Designing a minibinder against a molybdopterin synthase sulfur carrier subunit

A binder at this site on the molybdopterin synthase sulfur carrier subunit of Symbiobacterium thermophilum faced a mixed surface. Strands and loops presented phenylalanine, methionine and leucine alongside lysine and several arginines, so covering the oily side chains meant also accommodating charged ones that are costly to strip of water.

The target sequence was: MVVKLFGNLRLHGGGSRVEVDLGEGRTVADLLDRLFALHPALRPHVVTPEGDALLPHVNIMLNGRLIRDLQGLQTPVSEQDSVAIFPPSAGG

The starting design, a helical minibinder of 75 residues, was: QRQREEEEERRRLYIFFRLMYEQARRALEEAERAAEQGEGEEDAEALEELEELREMYEALQMYLRRQAEEEQRQQ

Predicted structure:
């Protein structure tokens, strides 16, 4: 599946689009673990040091819906879904 | 109290992302116009910025469509 990266996240993820294999993963948290395995430099710009929450003002959209309005990092995700990660202060 | 704060944050995010969508849309229209005049493609950095802009426009367009659908269903 493809994860879209915006702003400075592109620098840490190697571009605006990252192909990630979800494998046996079932949630956004699982997707992020796989994304960080490919591009470890992304992790401190997306999640807290504990890895159990998004950083303040970081937002993830799943098929056009903010996961904060769904189940957060436990939101179910599949290979057909569209995921986009917005950094804090995306240059408004 | 808490539900009110969550709705206020959701509204603030909606306004913020709607503004980003409008800015991305304008920037894409300007880039398309420049390309028609033969000034569109300059270097790899410019192409990367254009790709990000297109991805952002598509993601925010989907977001705005979902928001409009939810408002109609609740009325």
């Amino acid at each position: 599946m493809v994860v879209k990266l915006f702003g400075n996240l592109r620098l840490h993820g190697g571009g605006s689009r990252v192909e990630v294999d979800l494998g046996e993963g079932r949630t956004v948290a699982d997707l992020l673990d796989r994304l960080f395995a490919l591009h470890p430099a992304l992790r401190p710009h997306v999640v807290t040091p504990e890895g159990d929450a998004l950083l303040p003002h970081v937002n993830i959209m799943l098929n056009g819906r903010l996961i904060r309005d769904l189940q957060g990092l436990q939101t179910p995700v599949s290979e057909q879904d569209s995921v986009a990660i917005f950094p804090p202060s995306a240059g408004g | 109290q808490r539900q009110r704060e969550e709705e206020e944050e959701r509204r603030r995010l909606y306004i913020f992302f709607r503004l980003m969508y409008e800015q991305a849309r304008r920037a894409l229209e300007e880039a398309e116009r420049a390309a028609e005049q033969g000034e569109g493609e300059e270097d790899a950095e410019a192409l990367e910025e254009l790709e990000e802009l297109r991805e952002m426009y598509e993601a925010l367009q989907m977001y705005l469509r979902r928001q409009a659908e939810e408002e109609q269903r609740q009325q």

All structures and outcomes here were predicted rather than measured, and real binding may differ. Each variant was made from the best design so far, initially the starting design, and compared with it.

Benchmarked against the starting design, the Glu52Asp/Leu60Glu variant ranked far lower for predicted binding. On the binder's second helix, Glu52 had touched target Phe6, formed a salt bridge with target Arg10 and hydrogen-bonded to the backbone of target Gly7, while Leu60 had rested against target Met61 and Phe86. The variant could not be placed reliably. A carboxylate beside those nonpolar residues was a plausible cause, although the shorter acid at position 52 was not tested alone.

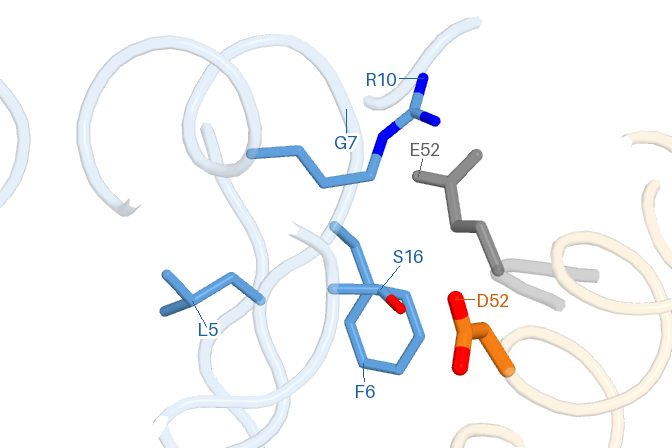
Glu52Asp, overlaid on the earlier design's pose near target Phe6, Gly7 and Arg10, with the old side chain gray, the new one orange and target residues blue. The close-ups each come from a single predicted structure, whose polar contacts are dashed; some don't hold up in repeat predictions, and the text doesn't count them.

One would expect the Glu58Phe/Glu70Gln variant to bind the target far more weakly than the starting design. Binder Glu58 and Glu70, both on the second helix, had formed salt bridges with target Lys4 and Arg65, respectively. Both charges were removed and a bulky ring was added, but with no dependable model of the complex, the source of the damage stayed unclear.

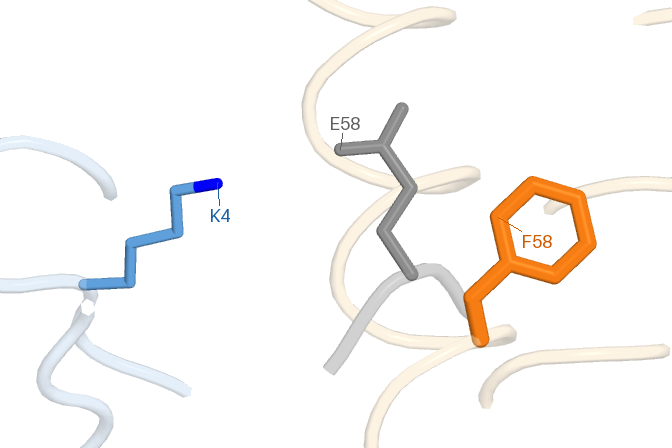
Glu58Phe beside target Lys4.

Following Ala59Val/Met62Leu, the target was predicted to be bound better than by the starting design. On the second helix, binder Ala59 had only grazed target Phe6, Met61, Ala84 and Phe86, whereas valine settled against Ala84 and Phe86. Binder Leu62 lay against target Asn63 and Gly64, as methionine had. Better filling of a nonpolar gap by valine was a reasonable inference, though neither replacement was isolated. The gain came despite the loss of the salt bridge from binder Glu58 to target Lys4, and both replacements were carried forward.

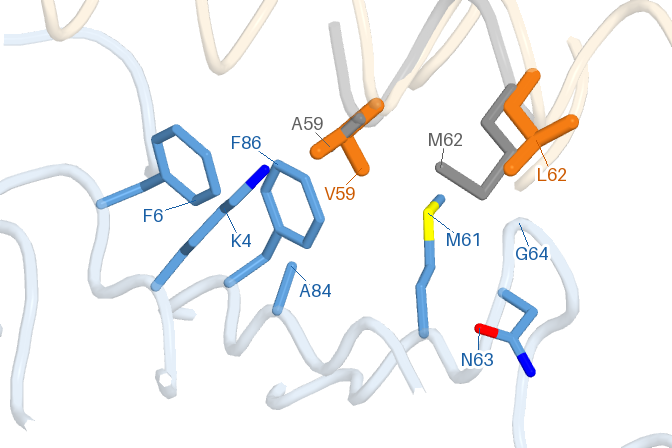
Ala59Val/Met62Leu among target residues including Asn63, Gly64, Ala84 and Phe86.

The Leu13Val/Glu52Arg variant showed roughly unchanged predicted binding and was not kept. Leu13, on the binder's first helix, had leaned against target Leu66 and Arg68, which valine scarcely reached. Binder Arg52 still touched target Arg10, but set like charges together and gave up glutamate's other contacts. Binder Phe17, Glu55 and Leu60 also lost some packing. That all this was tolerated suggested that the salt bridge at position 52 was dispensable.

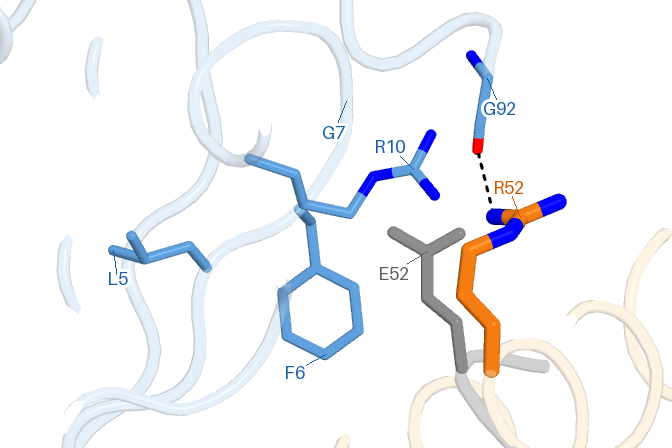
Glu52Arg near target Phe6, Gly7 and Arg10.

Set against the best design so far, the Glu49Leu/Tyr63His variant ranked far lower for computed binding. On the second helix, binder Glu49 had merely brushed target Arg10, while Tyr63 had covered target Met61, Gly64 and Leu66. No trustworthy arrangement emerged for the variant. The earlier contacts made the smaller, more polar histidine the likelier culprit, without clearing the leucine.

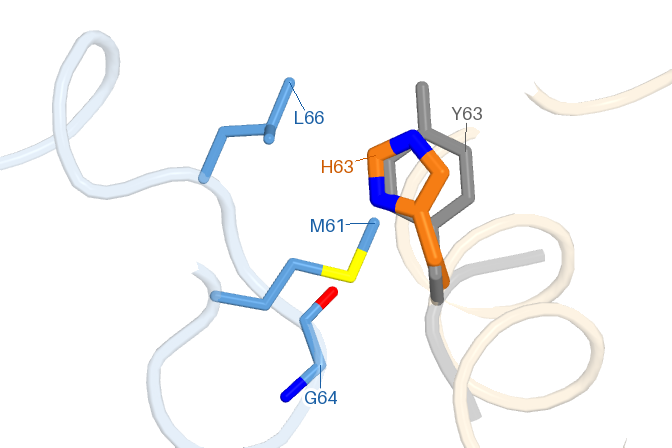
Tyr63His with target Met61, Gly64 and Leu66.

One would expect the Tyr63Glu variant, compared with the best design so far, to bind far more weakly. Its position on the target was uncertain, but the loss could be assigned to a single replacement. Target Met61, Gly64 and Leu66 had offered the tyrosine ring nonpolar side chains and exposed backbone, a surface that probably could not repay a carboxylate for shedding its water.

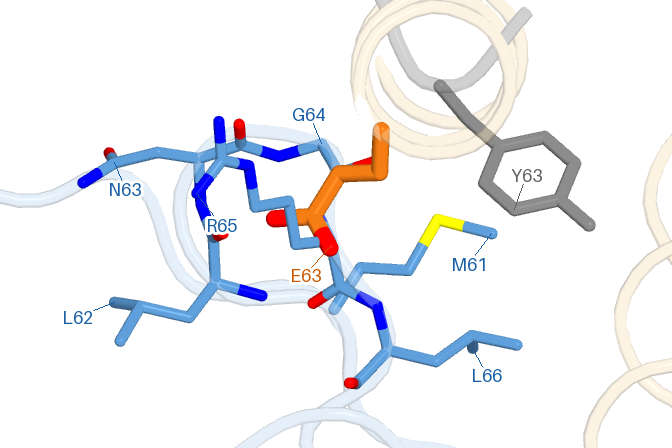
Tyr63Glu, overlaid on the earlier design's pose, beside target residues Met61 through Leu66.

After Leu13Lys/Leu60Asn, the target was predicted to be bound far worse than by the best design so far. Binder Leu13 had contacted target Leu66 and Arg68, and binder Leu60 had contacted target Met61 and Phe86. The new contacts could not be established. Lysine may have been repelled by the arginine, and asparagine may have covered the nonpolar patch poorly. The latter reading agreed with the earlier variant containing Leu60Glu, though both involved a second replacement.

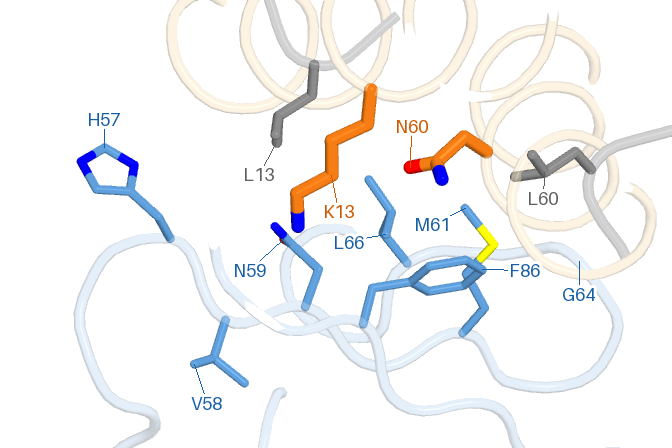
Leu13Lys/Leu60Asn, overlaid on the earlier design's pose, near target Asn59, Met61, Leu66 and Phe86.

The Tyr63Ile variant showed far poorer binding in the prediction. Isoleucine kept binder position 63 hydrophobic, yet the model found no convincing fit. Nonpolar character alone was apparently insufficient: a short, branched side chain probably lacked the reach and flat face with which tyrosine had spanned target Met61, Gly64 and Leu66.

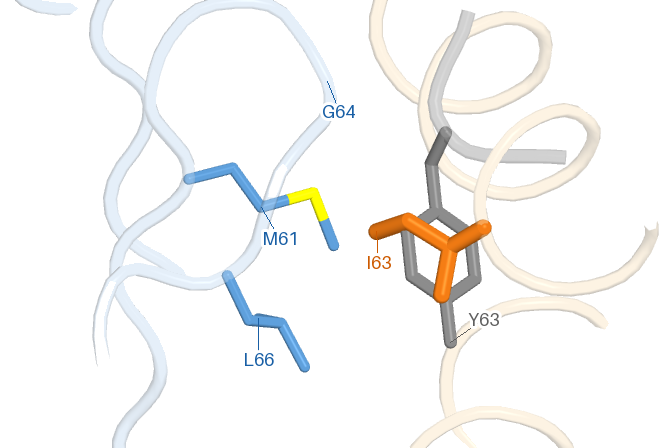
Tyr63Ile with target Met61, Gly64 and Leu66.

Benchmarked against the best design so far, the Phe17Ile/Glu55Ala variant ranked far lower for predicted binding. From the first helix, binder Phe17 had nestled among target Asn59, Met61, Leu66 and Phe86. From the second, Glu55 had lain along target Lys4, Phe6 and Arg17, forming a salt bridge with the arginine. The variant gave up a ring and a charge together and had no reliable placement, so their costs could not be separated.

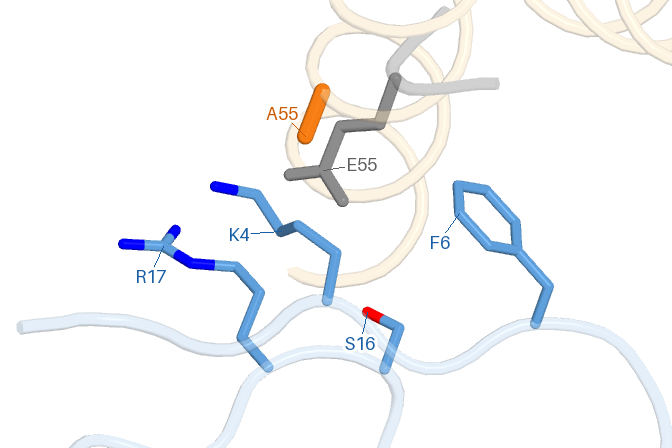
Glu55Ala near target Lys4, Phe6 and Arg17.

One would expect the Glu9Tyr/Glu49Lys variant to bind about as tightly as the best design so far. On the first helix, binder Glu9 had formed a salt bridge with target Arg68; tyrosine stayed against that arginine and also touched and hydrogen-bonded to target His57. Binder Lys49 brought a like charge near target Arg10. Elsewhere, binder Glu6 paired with target Arg68, binder Glu48 bonded to the backbone of target Ser16 and binder Val59 reached target Lys4, while binder Leu13 lost target Arg68. Gains and losses may have cancelled, and neither replacement was kept.

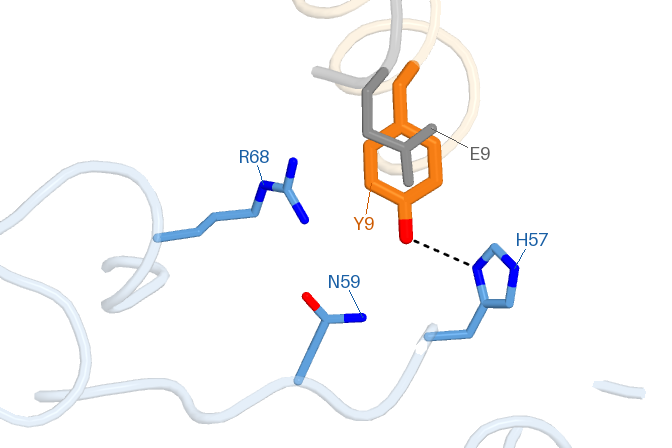
Glu9Tyr with target His57, Asn59 and Arg68.

Following Glu9Tyr/Phe17Ile, the target was expected to be bound far worse than by the best design so far. Binder Tyr9 again traded a salt bridge for packing against target His57 and Arg68, this time hydrogen-bonding to target Asn59. Binder Ile17 reached only target Met61, losing the ring's contacts with Asn59, Leu66 and Phe86, and binder Leu13 and Leu60 parted from target Arg68 and Met61, respectively. Since Glu9Tyr had been tolerated in another pairing, the evidence pointed toward the missing phenylalanine ring.

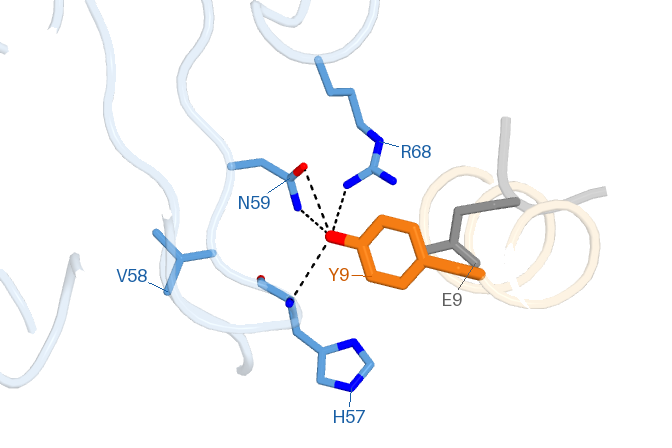
Glu9Tyr with target His57, Val58, Asn59 and Arg68.

The Leu13Glu/Tyr63Phe variant showed poorer modelled binding. Binder Phe63 preserved tyrosine's contacts with target Met61, Gly64 and Leu66. Binder Glu13 exchanged leucine's packing for a hydrogen bond to target Asn59 and a salt bridge with target Arg68, and the binder's own Arg10 came up against that same positively charged residue. The cost could have come from the lost packing, the neighboring like charges or the missing tyrosine hydroxyl. Still, the decline was milder than with the other replacements of Tyr63, consistent with a preference for a six-membered aromatic ring.

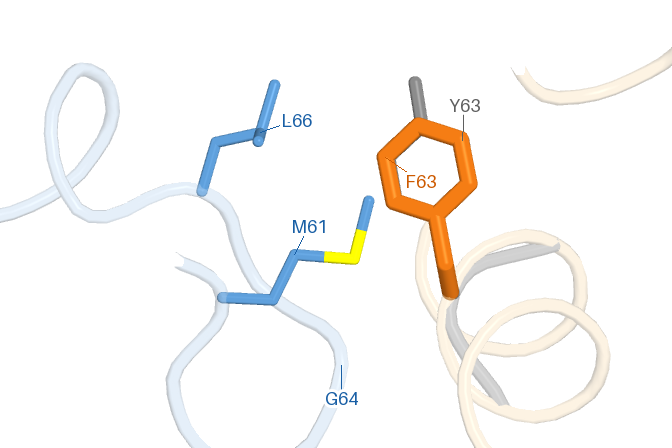
Tyr63Phe with target Met61, Gly64 and Leu66.

Compared with the best design so far, the Phe17Trp variant ranked lower for predicted binding. Tryptophan still met target Asn59, Met61 and Phe86 but no longer Leu66, and binder Met20 and Leu60 both lost contact with target Phe86. The larger ring seemed to disturb the packing of its neighbors, suggesting that size mattered here as well as aromatic character.

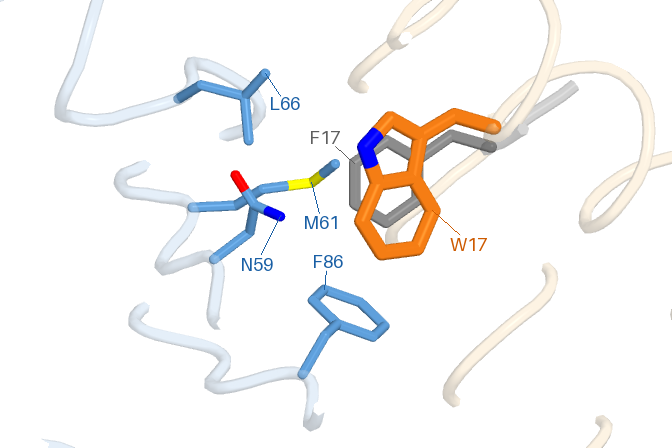
Phe17Trp among target Asn59, Met61, Leu66 and Phe86.

One would expect the Phe17Leu/Val59Ala variant to bind much more weakly than the best design so far. It removed the binder ring that had contacted target Asn59, Met61, Leu66 and Phe86, along with the valine that had met target Ala84 and Phe86. No credible complex was obtained. Shrinking side chains on both helices probably left the area around target Phe86 underfilled, though the share of each was unknown.

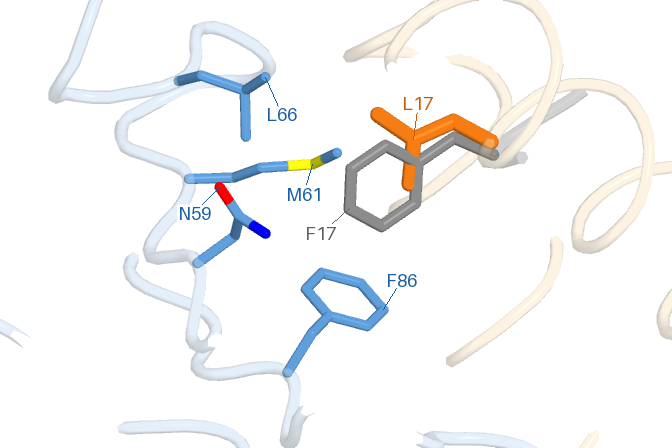
Phe17Leu, overlaid on the earlier design's pose, among target Asn59, Met61, Leu66 and Phe86.

With Tyr63Lys, the target was predicted to be bound far worse than by the best design so far. The model could not settle where this variant sat. A flexible, charged chain was presumably a poor substitute for a ring over target Met61, Gly64 and Leu66. Acidic, aliphatic and basic side chains had now each fared badly alone, which implicated the loss of tyrosine itself more than any particular charge.

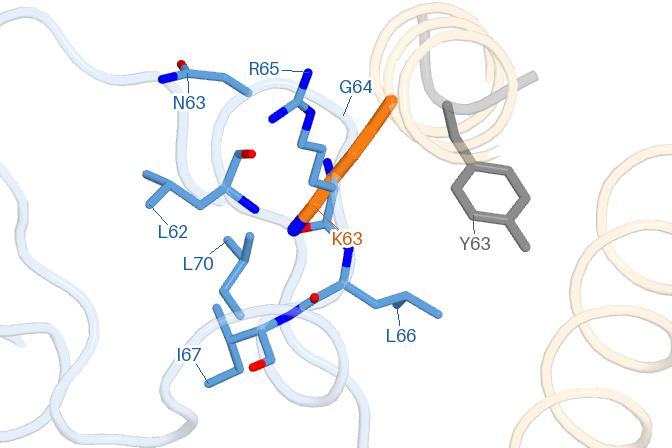
Tyr63Lys, overlaid on the earlier design's pose, near target Gly64, Arg65 and Leu66.

The Glu52Ala variant showed better predicted binding and was carried forward. Binder Ala52 remained against target Arg10 but gave up the salt bridge to it, the contact with target Phe6 and the hydrogen bond to the backbone of target Gly7. These losses did not explain the improvement. Possibly the glutamate's interactions had not repaid the cost of immobilizing and partly dehydrating a long charged chain, which would also fit the neutral result of the variant carrying arginine there.

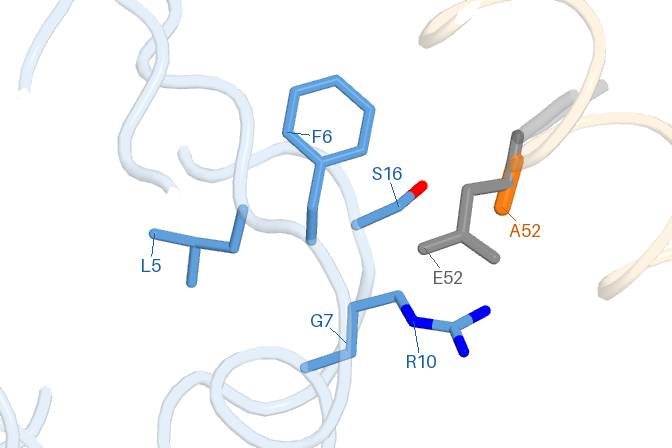
Glu52Ala near target Phe6, Gly7 and Arg10.

Benchmarked against the best design so far, now containing Ala52, the Met20Leu/Glu55Asp variant ranked higher for computed binding. On the first helix, binder Leu20 kept methionine's contact with target Phe86. Binder Asp55 retained salt bridges with target Lys4 and Arg17 and packing against Lys4 and Phe6, but no longer lay along Arg17. Binder Glu51 now rested against that arginine, formed a salt bridge with it and hydrogen-bonded to target Ser16. The shorter acid may have made room for its neighbor, and leucine may have been easier to order than methionine. Neither was tested alone, and both were carried forward.

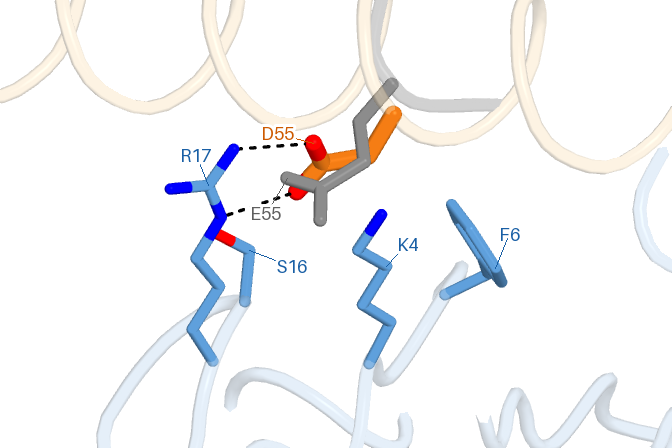
Glu55Asp with target Lys4, Phe6, Ser16 and Arg17.

One would expect the Ala34Leu/Glu70Ala variant to bind about as tightly as the best design so far. Neither binder position 34, on the first helix, nor position 70, on the second, engaged the target consistently before or after the change. The starting design's salt bridge from Glu70 to target Arg65 was no longer a stable feature, so there was apparently little to lose. The replacements were not kept.

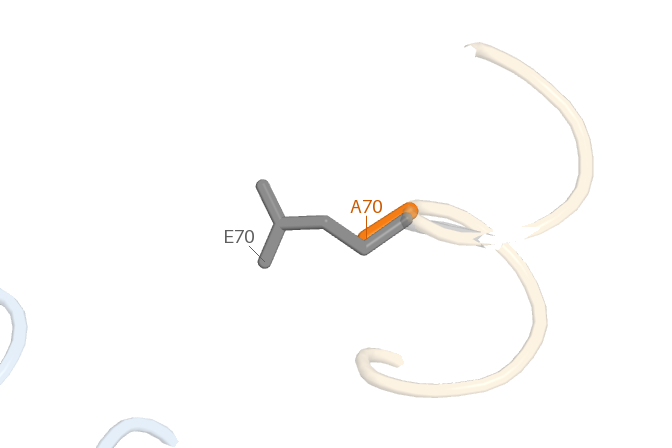
Glu70Ala, with no target residue near enough to be drawn.

Following Leu13Asp, the target was predicted to be bound worse than by the best design so far. Binder Asp13 still touched target Leu66, but replaced leucine's packing against target Arg68 with a salt bridge. As in the variant containing Leu13Glu, a new charge pair accompanied a poorer result. A nonpolar side chain probably suited this spot better, since both the target leucine and the stem of the arginine offered hydrocarbon surface.

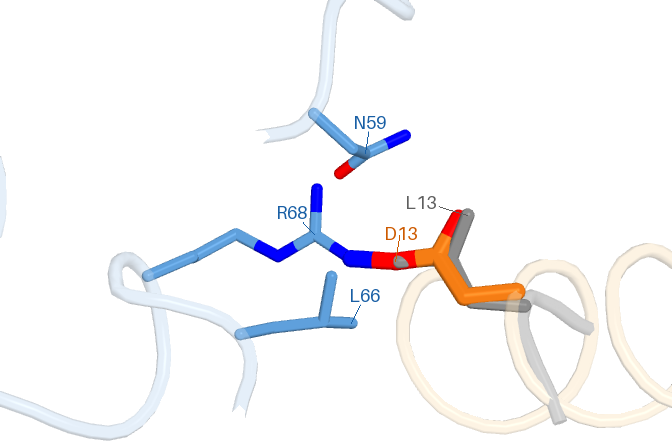
Leu13Asp with target Asn59, Leu66 and Arg68.

The best design overall carried Met20Leu/Glu52Ala/Glu55Asp/Ala59Val/Met62Leu. It ranked far above the starting design for predicted binding, and its interface was modelled with confidence.

Its sequence was: QRQREEEEERRRLYIFFRLLYEQARRALEEAERAAEQGEGEEDAEALEELEALRDMYEVLQLYLRRQAEEEQRQQ

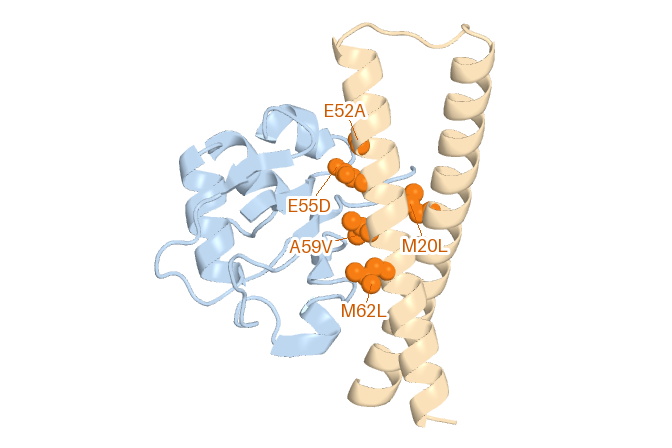
The whole final complex, with the target pale blue, the binder pale orange and the side chains that differ from the start as orange spheres.

Taken together, the predictions favored a binder that covered target Met61, Leu66 and Phe86 with closely fitted nonpolar side chains from both helices. The clearest preferences were for phenylalanine at binder position 17, where tryptophan and the variants with aliphatic residues did worse, and tyrosine at position 63, where charged or aliphatic side chains were very costly. Around these rings, the favored binder had leucine at positions 13, 20, 60 and 62 and valine at 59, although most of that evidence came from paired replacements.

At the charged edge, the predictions favored binder Asp55 facing target Lys4 and Arg17, with binder Glu51 also engaging that arginine, but a small, neutral alanine at position 52 beside target Arg10. They argued against removing either aromatic ring, placing an acid at position 13 and, less directly, making position 60 polar. An available salt bridge was not enough reason to choose a charged side chain, particularly where it displaced nonpolar packing.